# Mutating a nanobody against a methionine sulfoxide reductase

The target is a peptide methionine sulfoxide reductase from Alphaproteobacteria, possibly one domain of the full protein.

Target sequence: MTKADELSAFLDILGKLPNGFVRGSYGGSAYGVTIDRSTGCTRLFARELGGRDIVSFNLYRTPVGEVHLRPCEMSSAKVIDFVRGFSADSAGAIPVAE

The binder is a 123-residue nanobody: EVQLVESGGGLVQPGGSLRLSCAASGFTISDYFMSWVRQAPGKGLEWIGTIYTQGGIDYNPSLKSLVTISRDNSKNTLYLQMNSLRAEDTATYYCAAVSVYLEDDDDDEPDYWGQGTTVTVSS

Predicted starting complex, target first:
């Protein structure tokens, strides 16, 4: 999978997650994920339930269609890997893309 | 040489429909994020939507009900279908191959733009 295909999968999965709160799993651990979308901005905050891990980022889209990924004190790789590997729980969840 | 050429613009009556084309050469459009962007006279640029390398599409929510993006990889061509056109849709429409910018990564690719095609919605 190329870098462009990795980013394509990340953006597609992120775009299909519902606004608000969803539970799911990543790497065998349970996470709660909150997504807020406004004009040109998607904010994601995820917290490991019963643990200490956090995933947090803003994603901006400019008027020219460029996408700017801005993790909050963590790497872009971490937030991309999280979204690509996150499986929402079946109740209130969307299908995981392959 | 990379080139993007938009076509299909022109004069259309309010309520009409129009399909714009963007023919790409020098690269394979399915390897890039491809966007439609417009600029109304005297206004700034407005993002319409982006099709990703694997076919997912993201739209400007305010335009989503009015537009459809598609591509034909065998023709290396991107399309924008516009319906129920209004005077406020009068603009120059551009296609672009755009990048994702990672805050912690300096590996930026240049964007590529077409010259634009003008759509005028007038009775």
């Amino acid at each position: 999978m190329t870098k462009a295909d990795e980013l394509s999968a990340f953006l597609d999965i992120l775009g299909k997650l519902p606004n608000g709160f969803v539970r799911g799993s990543y790497g065998g651990s349970a996470y709660g994920v909150t997504i807020d979308r406004s004009t040109g901005c998607t904010r994601l905050f995820a917290r490991e339930l019963g643990g200490r891990d956090i995933v947090s980022f803003n994603l901006y889209r400019t008027p020219v269609g460029e996408v700017h990924l801005r993790p909050c004190e963590m790497s872009s790789a971490k937030v991309i890997d999280f979204v690509r590997g996150f499986s929402a729980d079946s109740a209130g969840a969307i299908p995981v893309a392959e | 040489e990379v080139q993007l050429v938009e076509s299909g613009g022109g004069l259309v009556q309010p309520g009409g429909s129009l399909r714009l084309s963007c023919a790409a050469s020098g690269f394979t459009i399915s390897d890039y994020f491809m966007s439609w962007v417009r600029q109304a006279p005297g206004k700034g640029l407005e993002w319409i939507g982006t099709i990703y390398t694997q076919g997912g599409i993201d739209y400007n929510p305010s335009l989503k009900s009015l537009v459809t993006i598609s591509r034909d990889n065998s023709k290396n061509t991107l399309y924008l279908q516009m319906n129920s056109l209004r005077a406020e849709d009068t603009a120059t429409y551009y296609c672009a191959a755009v990048s994702v910018y990672l805050e912690d990564d300096d590996d930026d690719e240049p964007d590529y733009w077409g010259q634009g095609t003008t759509v005028t919605v007038s009775s």

The site combines the target's N-terminal helix (Lys3 to Asp12), the strands and loop from Arg61 to Pro71, and a patch around Ser76. Numbering is sequential along each chain and follows no antibody scheme. All structures and changes in binding are computed, not measured. Each mutant is built on, and compared with, the baseline, the best design so far.

## 1. Leu102Ile

With Leu102Ile, the binder's predicted hold on the target loosens, so the baseline stays. In CDR3, leucine rests against target Leu69 and Ser76, whereas isoleucine meets target Leu7 instead. Binder Asp104 also loses contact with target Ser75. The two side chains are equal in size, so shape probably matters here.

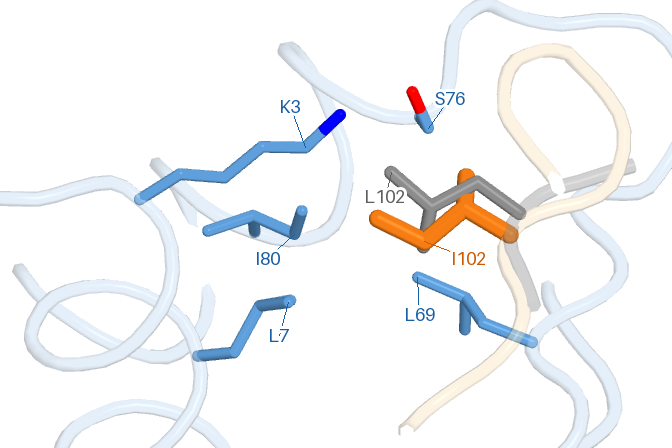
Leu102Ile, with the old side chain gray, the new one orange and target residues including Leu7, Leu69 and Ser76 blue. Each close-up shows one of several predicted models, with close polar atoms joined by dashes; the text follows the consensus of the predictions, so the two can differ.

## 2. Gln54Leu

Predicted binding by the Gln54Leu mutant surpasses that of the baseline, and the mutation is carried forward. Both residues at this CDR2 position lie against target Asp5 and Ser8, with a backbone hydrogen bond to Ser8. Binder Thr53 trades a hydrogen bond to target Ser8 for one to the backbone of target Ala4. Leucine may cover the helix without the cost of stripping water from an amide.

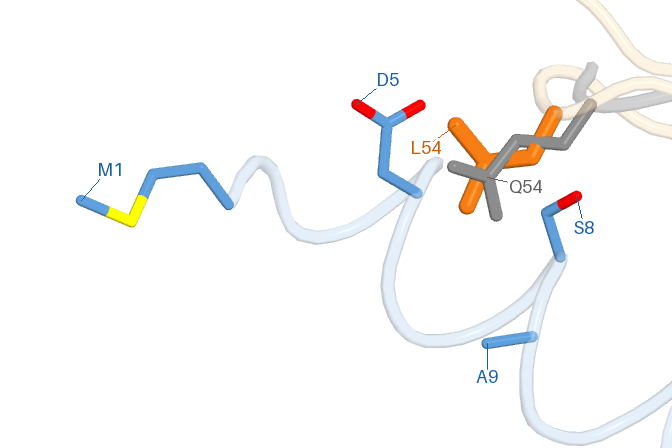
Gln54Leu beside target Asp5, Ser8 and Ala9.

## 3. Leu54Tyr

Against the baseline, the Leu54Tyr mutant loses heavily on predicted affinity. Tyrosine reaches target Asp12 and hydrogen-bonds to it, but gives up the contact with target Asp5 and the backbone bond to target Ser8. Binder Thr53 also loses its bond to target Ala4. The ring may be too bulky to sit where leucine does.

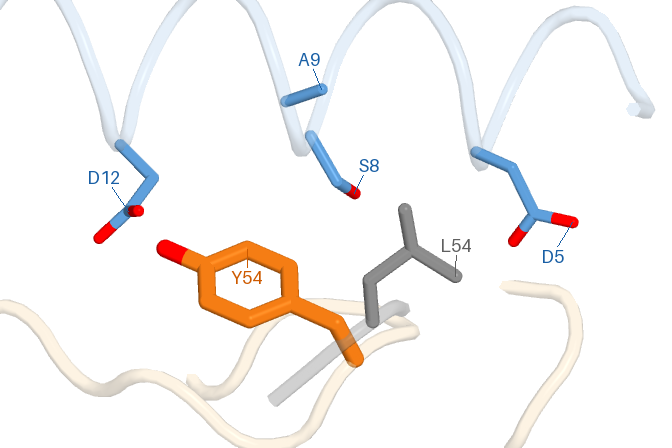
Leu54Tyr beside target Asp5, Ser8 and Asp12.

## 4. Asp58Tyr

Asp58Tyr is expected to leave the nanobody binding less tightly. In CDR2, aspartate forms a salt bridge with target Arg61, while tyrosine only grazes target Leu11, Asp12 and Gly15. Binder Leu54 picks up target Ala9, apparently too little to repay the lost charge pair.

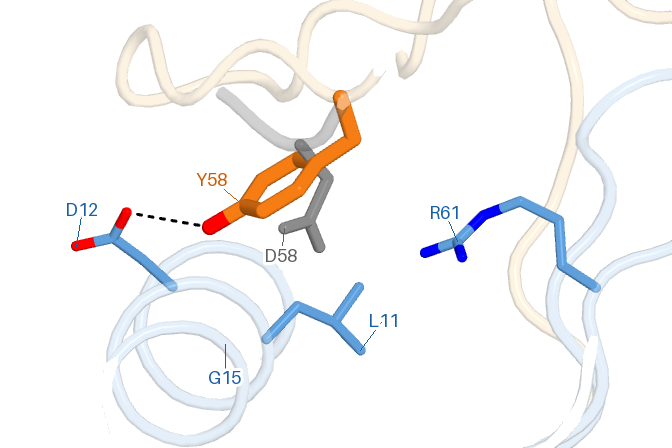
Asp58Tyr among target Leu11, Asp12, Gly15 and Arg61.

## 5. Leu54Lys

Under Leu54Lys, the interface is predicted to become far weaker. Leucine covers target Asp5 and Ser8, but the mutant cannot be placed reliably, so its contacts offer no explanation. Nearby acidic residues do not guarantee that a lysine will help.

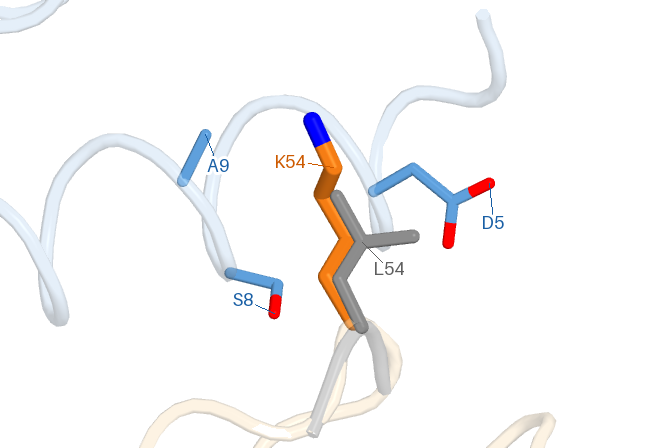
Leu54Lys, laid onto the baseline pose, near target Asp5, Ser8 and Ala9.

## 6. Tyr52Lys and Asp111Ile

With Tyr52Lys and Asp111Ile, the modelled hold tightens, and both join the baseline. In CDR2, lysine keeps tyrosine's contacts with target Ser8 and Leu11 and exchanges a hydrogen bond to target Arg61 for a salt bridge with target Asp12. In CDR3, isoleucine still touches target Glu66 but no longer puts a negative charge beside it. Both plausibly improve the charge match, though neither can be credited separately.

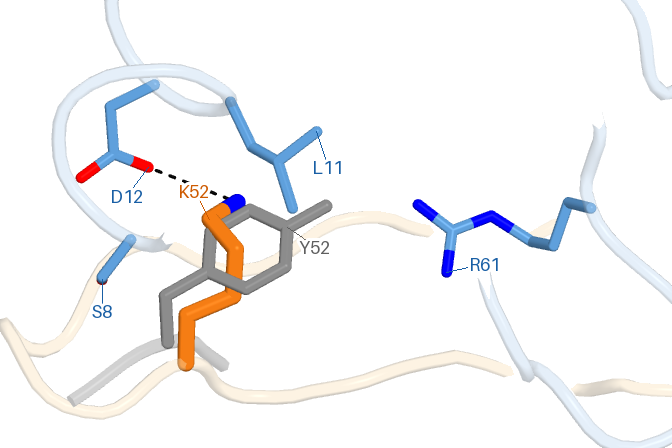
Tyr52Lys with target Ser8, Leu11, Asp12 and Arg61.

## 7. Thr53Val and Asp104Asn

Computed binding by the Thr53Val and Asp104Asn mutant trails far behind the baseline. In CDR2, valine lacks threonine's hydroxyl and loses the hydrogen bonds to target Asp5 and the Ala4 backbone. In CDR3, aspartate bonds to both the side chain and backbone of target Ser76, whereas asparagine finds no lasting contact. Both mutations roughly preserve shape while removing polar bonds, and either could be responsible.

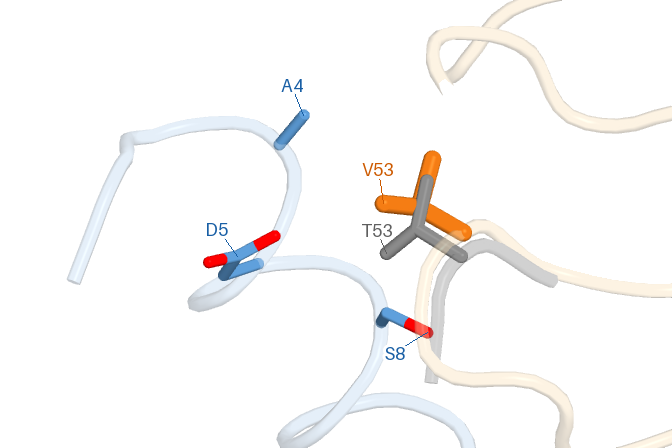
Thr53Val next to target Ala4, Asp5 and Ser8.

## 8. Leu54Gln and Ile111Lys

Against the baseline, the Leu54Gln and Ile111Lys mutant loses on predicted affinity. Lysine turns the contact with target Glu66 into a salt bridge. Glutamine, however, misses target Ala9, which leucine now reaches, and binder Thr53 loses its backbone bond to target Ser8. Mutant 2 suggests that glutamine carries a cost, so lysine's own effect remains open.

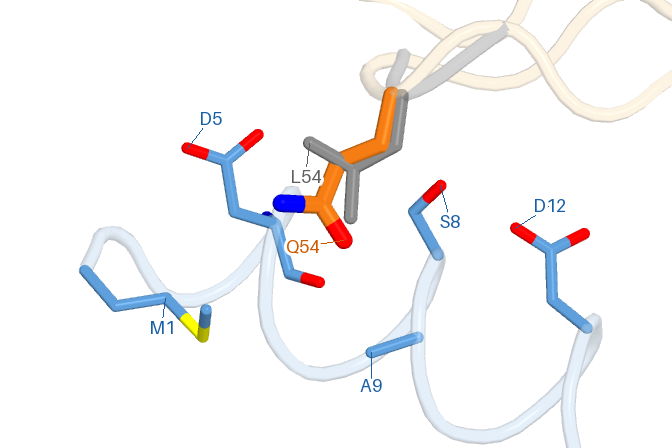
Leu54Gln with target Asp5, Ser8, Ala9 and Asp12.

## 9. Leu54Phe and Asp58Tyr

Leu54Phe and Asp58Tyr are expected to leave the nanobody binding much less tightly. Phenylalanine touches the same residues as leucine but lacks the backbone bond to target Ser8. Tyrosine bonds to the backbone of target Leu11 at the expense of the salt bridge to target Arg61. Binder Leu45 and Trp47 also leave target Val64. Asp58Tyr was unfavorable alone, and phenylalanine's share is unresolved.

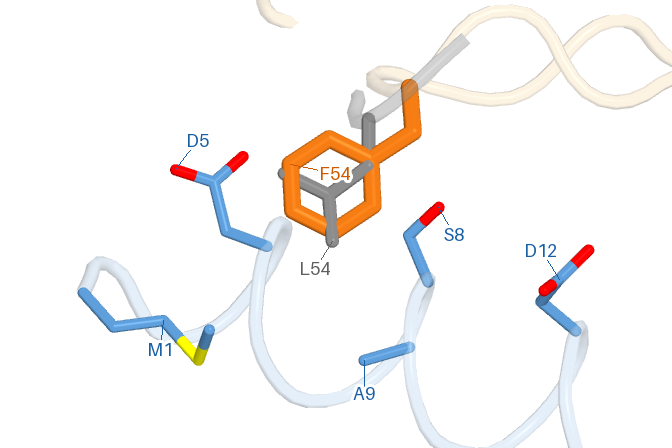
Leu54Phe with target Asp5, Ser8, Ala9 and Asp12.

## 10. Thr53Tyr and Leu102Gln

Under Thr53Tyr and Leu102Gln, the computed interface becomes far weaker. No dependable pose emerges, so any reason is a guess. Tyrosine may crowd the spot where threonine bonds to target Ala4 and Asp5, and polar glutamine may be a poor partner for target Leu69.

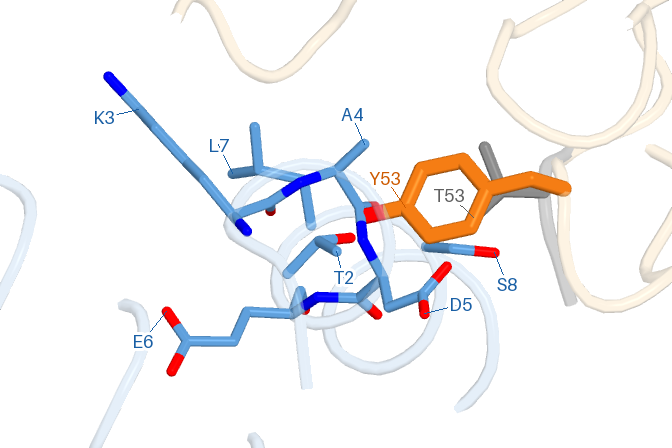
Thr53Tyr, laid onto the baseline pose, along target Thr2 to Ser8.

## 11. Ser35Met and Tyr101Ile

With Ser35Met and Tyr101Ile, the predicted hold tightens, and both are carried forward. In CDR1, serine has no stable partner, while the longer methionine reaches target Gly65. In CDR3, isoleucine gives up tyrosine's hydrogen bond to target Glu66 but still lies against Glu66 and His68, keeping the backbone pairing with target Val67 and Leu69. Methionine may fill a gap over the glycine, although the two effects are not separated.

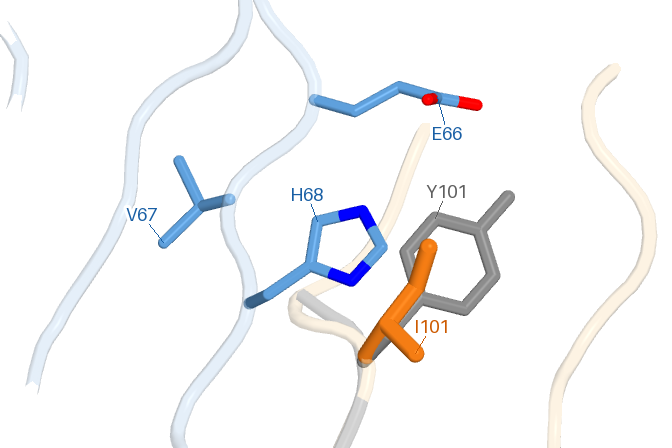
Tyr101Ile beside target Glu66, Val67 and His68.

## 12. Lys52Arg and Leu54Gly

Predicted binding by the Lys52Arg and Leu54Gly mutant falls far short of the baseline. Arginine retains lysine's contacts, including the salt bridge with target Asp12, and adds a bond to the backbone of target Ser8. Glycine keeps its backbone bond but has no side chain to cover target Asp5, Ser8 and Ala9. That loss is a plausible cause, though arginine is not tested alone.

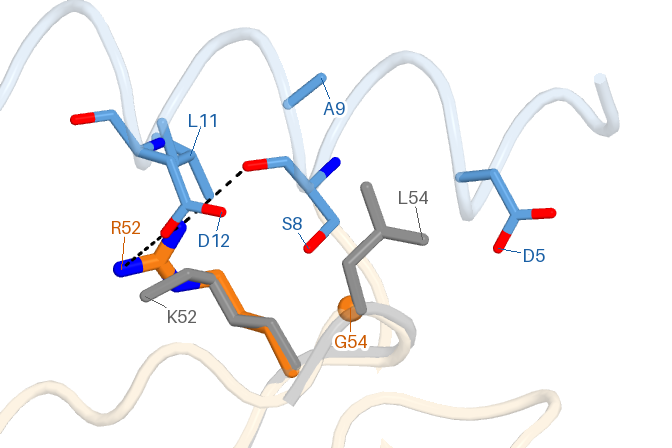
Lys52Arg and Leu54Gly along target Asp5, Ser8, Ala9, Leu11 and Asp12.

## 13. Glu103Ala and Asp104His

Against the baseline, the Glu103Ala and Asp104His mutant loses by a wide margin on computed affinity. In CDR3, glutamate hydrogen-bonds to target His68 and pairs with target Arg70, while alanine keeps only the backbone bond to target Leu69. Histidine abandons target Pro71, Ser75 and Ser76 and merely brushes Leu69. The binder shifts, and its Ile101 loses a backbone bond to target Val67, suggesting that the acidic pair helps position the loop.

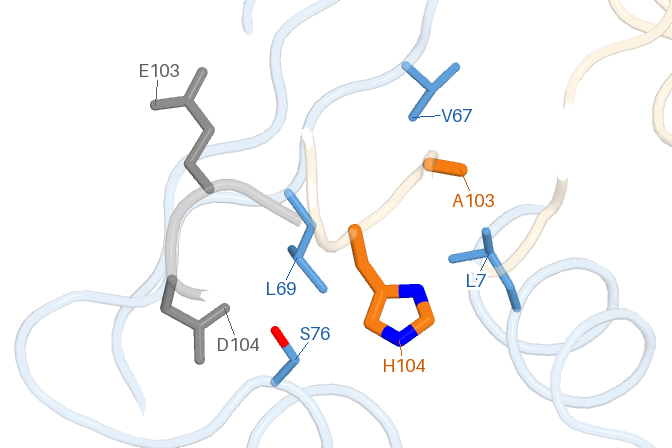
Glu103Ala and Asp104His, with the baseline laid onto the new pose, near target Leu7, Val67, Leu69 and Ser76.

## 14. Ile101Met and Leu102Phe

Ile101Met and Leu102Phe are predicted to leave the nanobody binding far less tightly. Methionine only skims target Leu7 and His68, and the backbone pairing with target Val67 and Leu69 disappears. Phenylalanine leaves target Leu69 and Ser76 for Lys3, Leu7 and Ile80. The new hydrophobic contacts seem a poor substitute for the strand pairing, whichever mutation disrupts it.

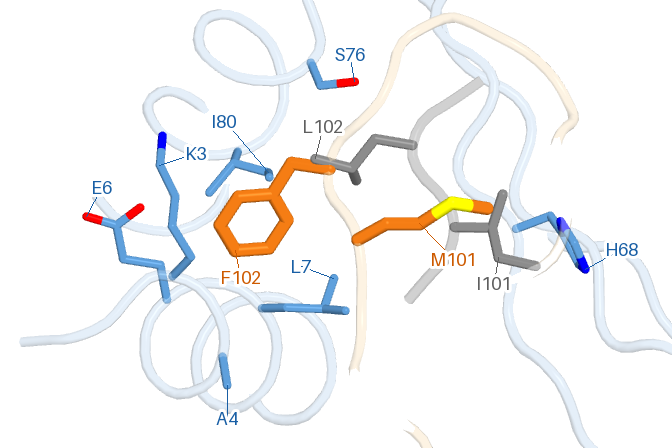
Ile101Met and Leu102Phe among target Lys3, Leu7, His68, Ser76 and Ile80.

## 15. Ser99Lys

Under Ser99Lys, the modelled interface becomes neither clearly stronger nor weaker, and the baseline stays. This CDR3 serine has only marginal contact with target Leu7 and Val67, and lysine finds no steady partner. Binder Glu103 loses its salt bridge to target Arg70, and binder Ile111 its contact with target Glu66, so neither interaction appears essential.

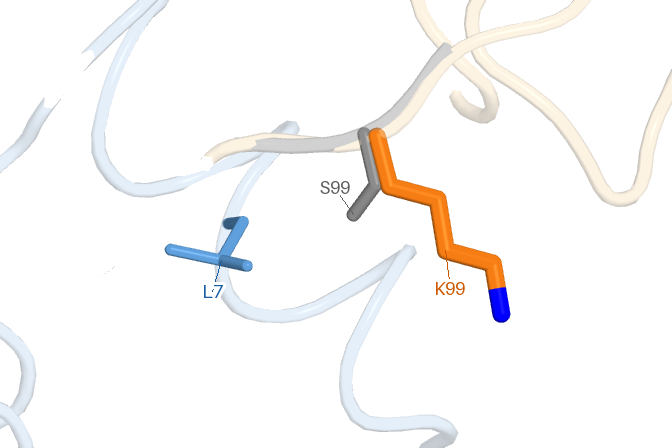
Ser99Lys near target Leu7.

## 16. Asp104Thr

With Asp104Thr, the predicted hold loosens sharply. Threonine keeps neither aspartate's hydrogen bonds to target Ser76 nor its contacts with target Pro71 and Ser75. The salt bridge from binder Glu103 to target Arg70 goes too, but mutant 15 tolerates that loss. The carboxylate's bonding to Ser76 is therefore the likelier explanation.

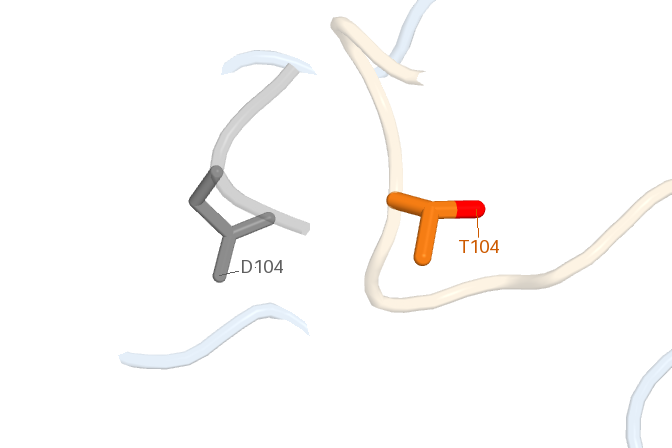
Asp104Thr, with the baseline laid onto the new pose.

## The best design

Mutant 11 is the best overall, carrying Ser35Met, Tyr52Lys, Gln54Leu, Tyr101Ile and Asp111Ile. It is predicted to bind far better than the start, and its interface is modelled with confidence.

Final sequence: EVQLVESGGGLVQPGGSLRLSCAASGFTISDYFMMWVRQAPGKGLEWIGTIKTLGGIDYNPSLKSLVTISRDNSKNTLYLQMNSLRAEDTATYYCAAVSVILEDDDDDEPIYWGQGTTVTVSS

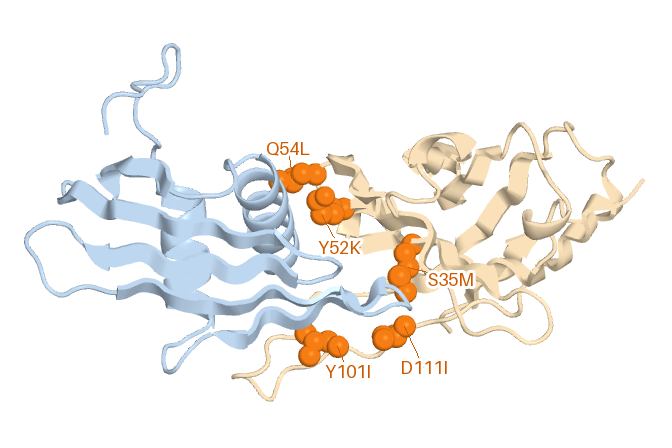
The final complex, with the target pale blue, the binder pale orange and side chains that differ from the start as orange spheres.

## What this target wants

Along the target's first helix, the predictions favor a mid-sized aliphatic side chain at binder position 54, where leucine beats glutamine, tyrosine and lysine. They also favor binder Asp58 opposite target Arg61. Paired mutations give more tentative support to a small hydroxyl side chain at binder 53 and a positive charge at 52, facing target Asp12.

Along the target strand, they favor a CDR3 that keeps its backbone bonds from positions 101 and 103, with leucine at 102 against target Leu69 and aspartate at 104 bonded to target Ser76. Nonpolar binder Met35, Ile101 and Ile111 appear to suit target Gly65 to His68, though each arrives with another mutation.

The changes to avoid are rings or lysine at binder 54, loss of the carboxylates at 58 and 104, and anything that pulls CDR3 off the strand. Even a swap as mild as Leu102Ile costs predicted affinity.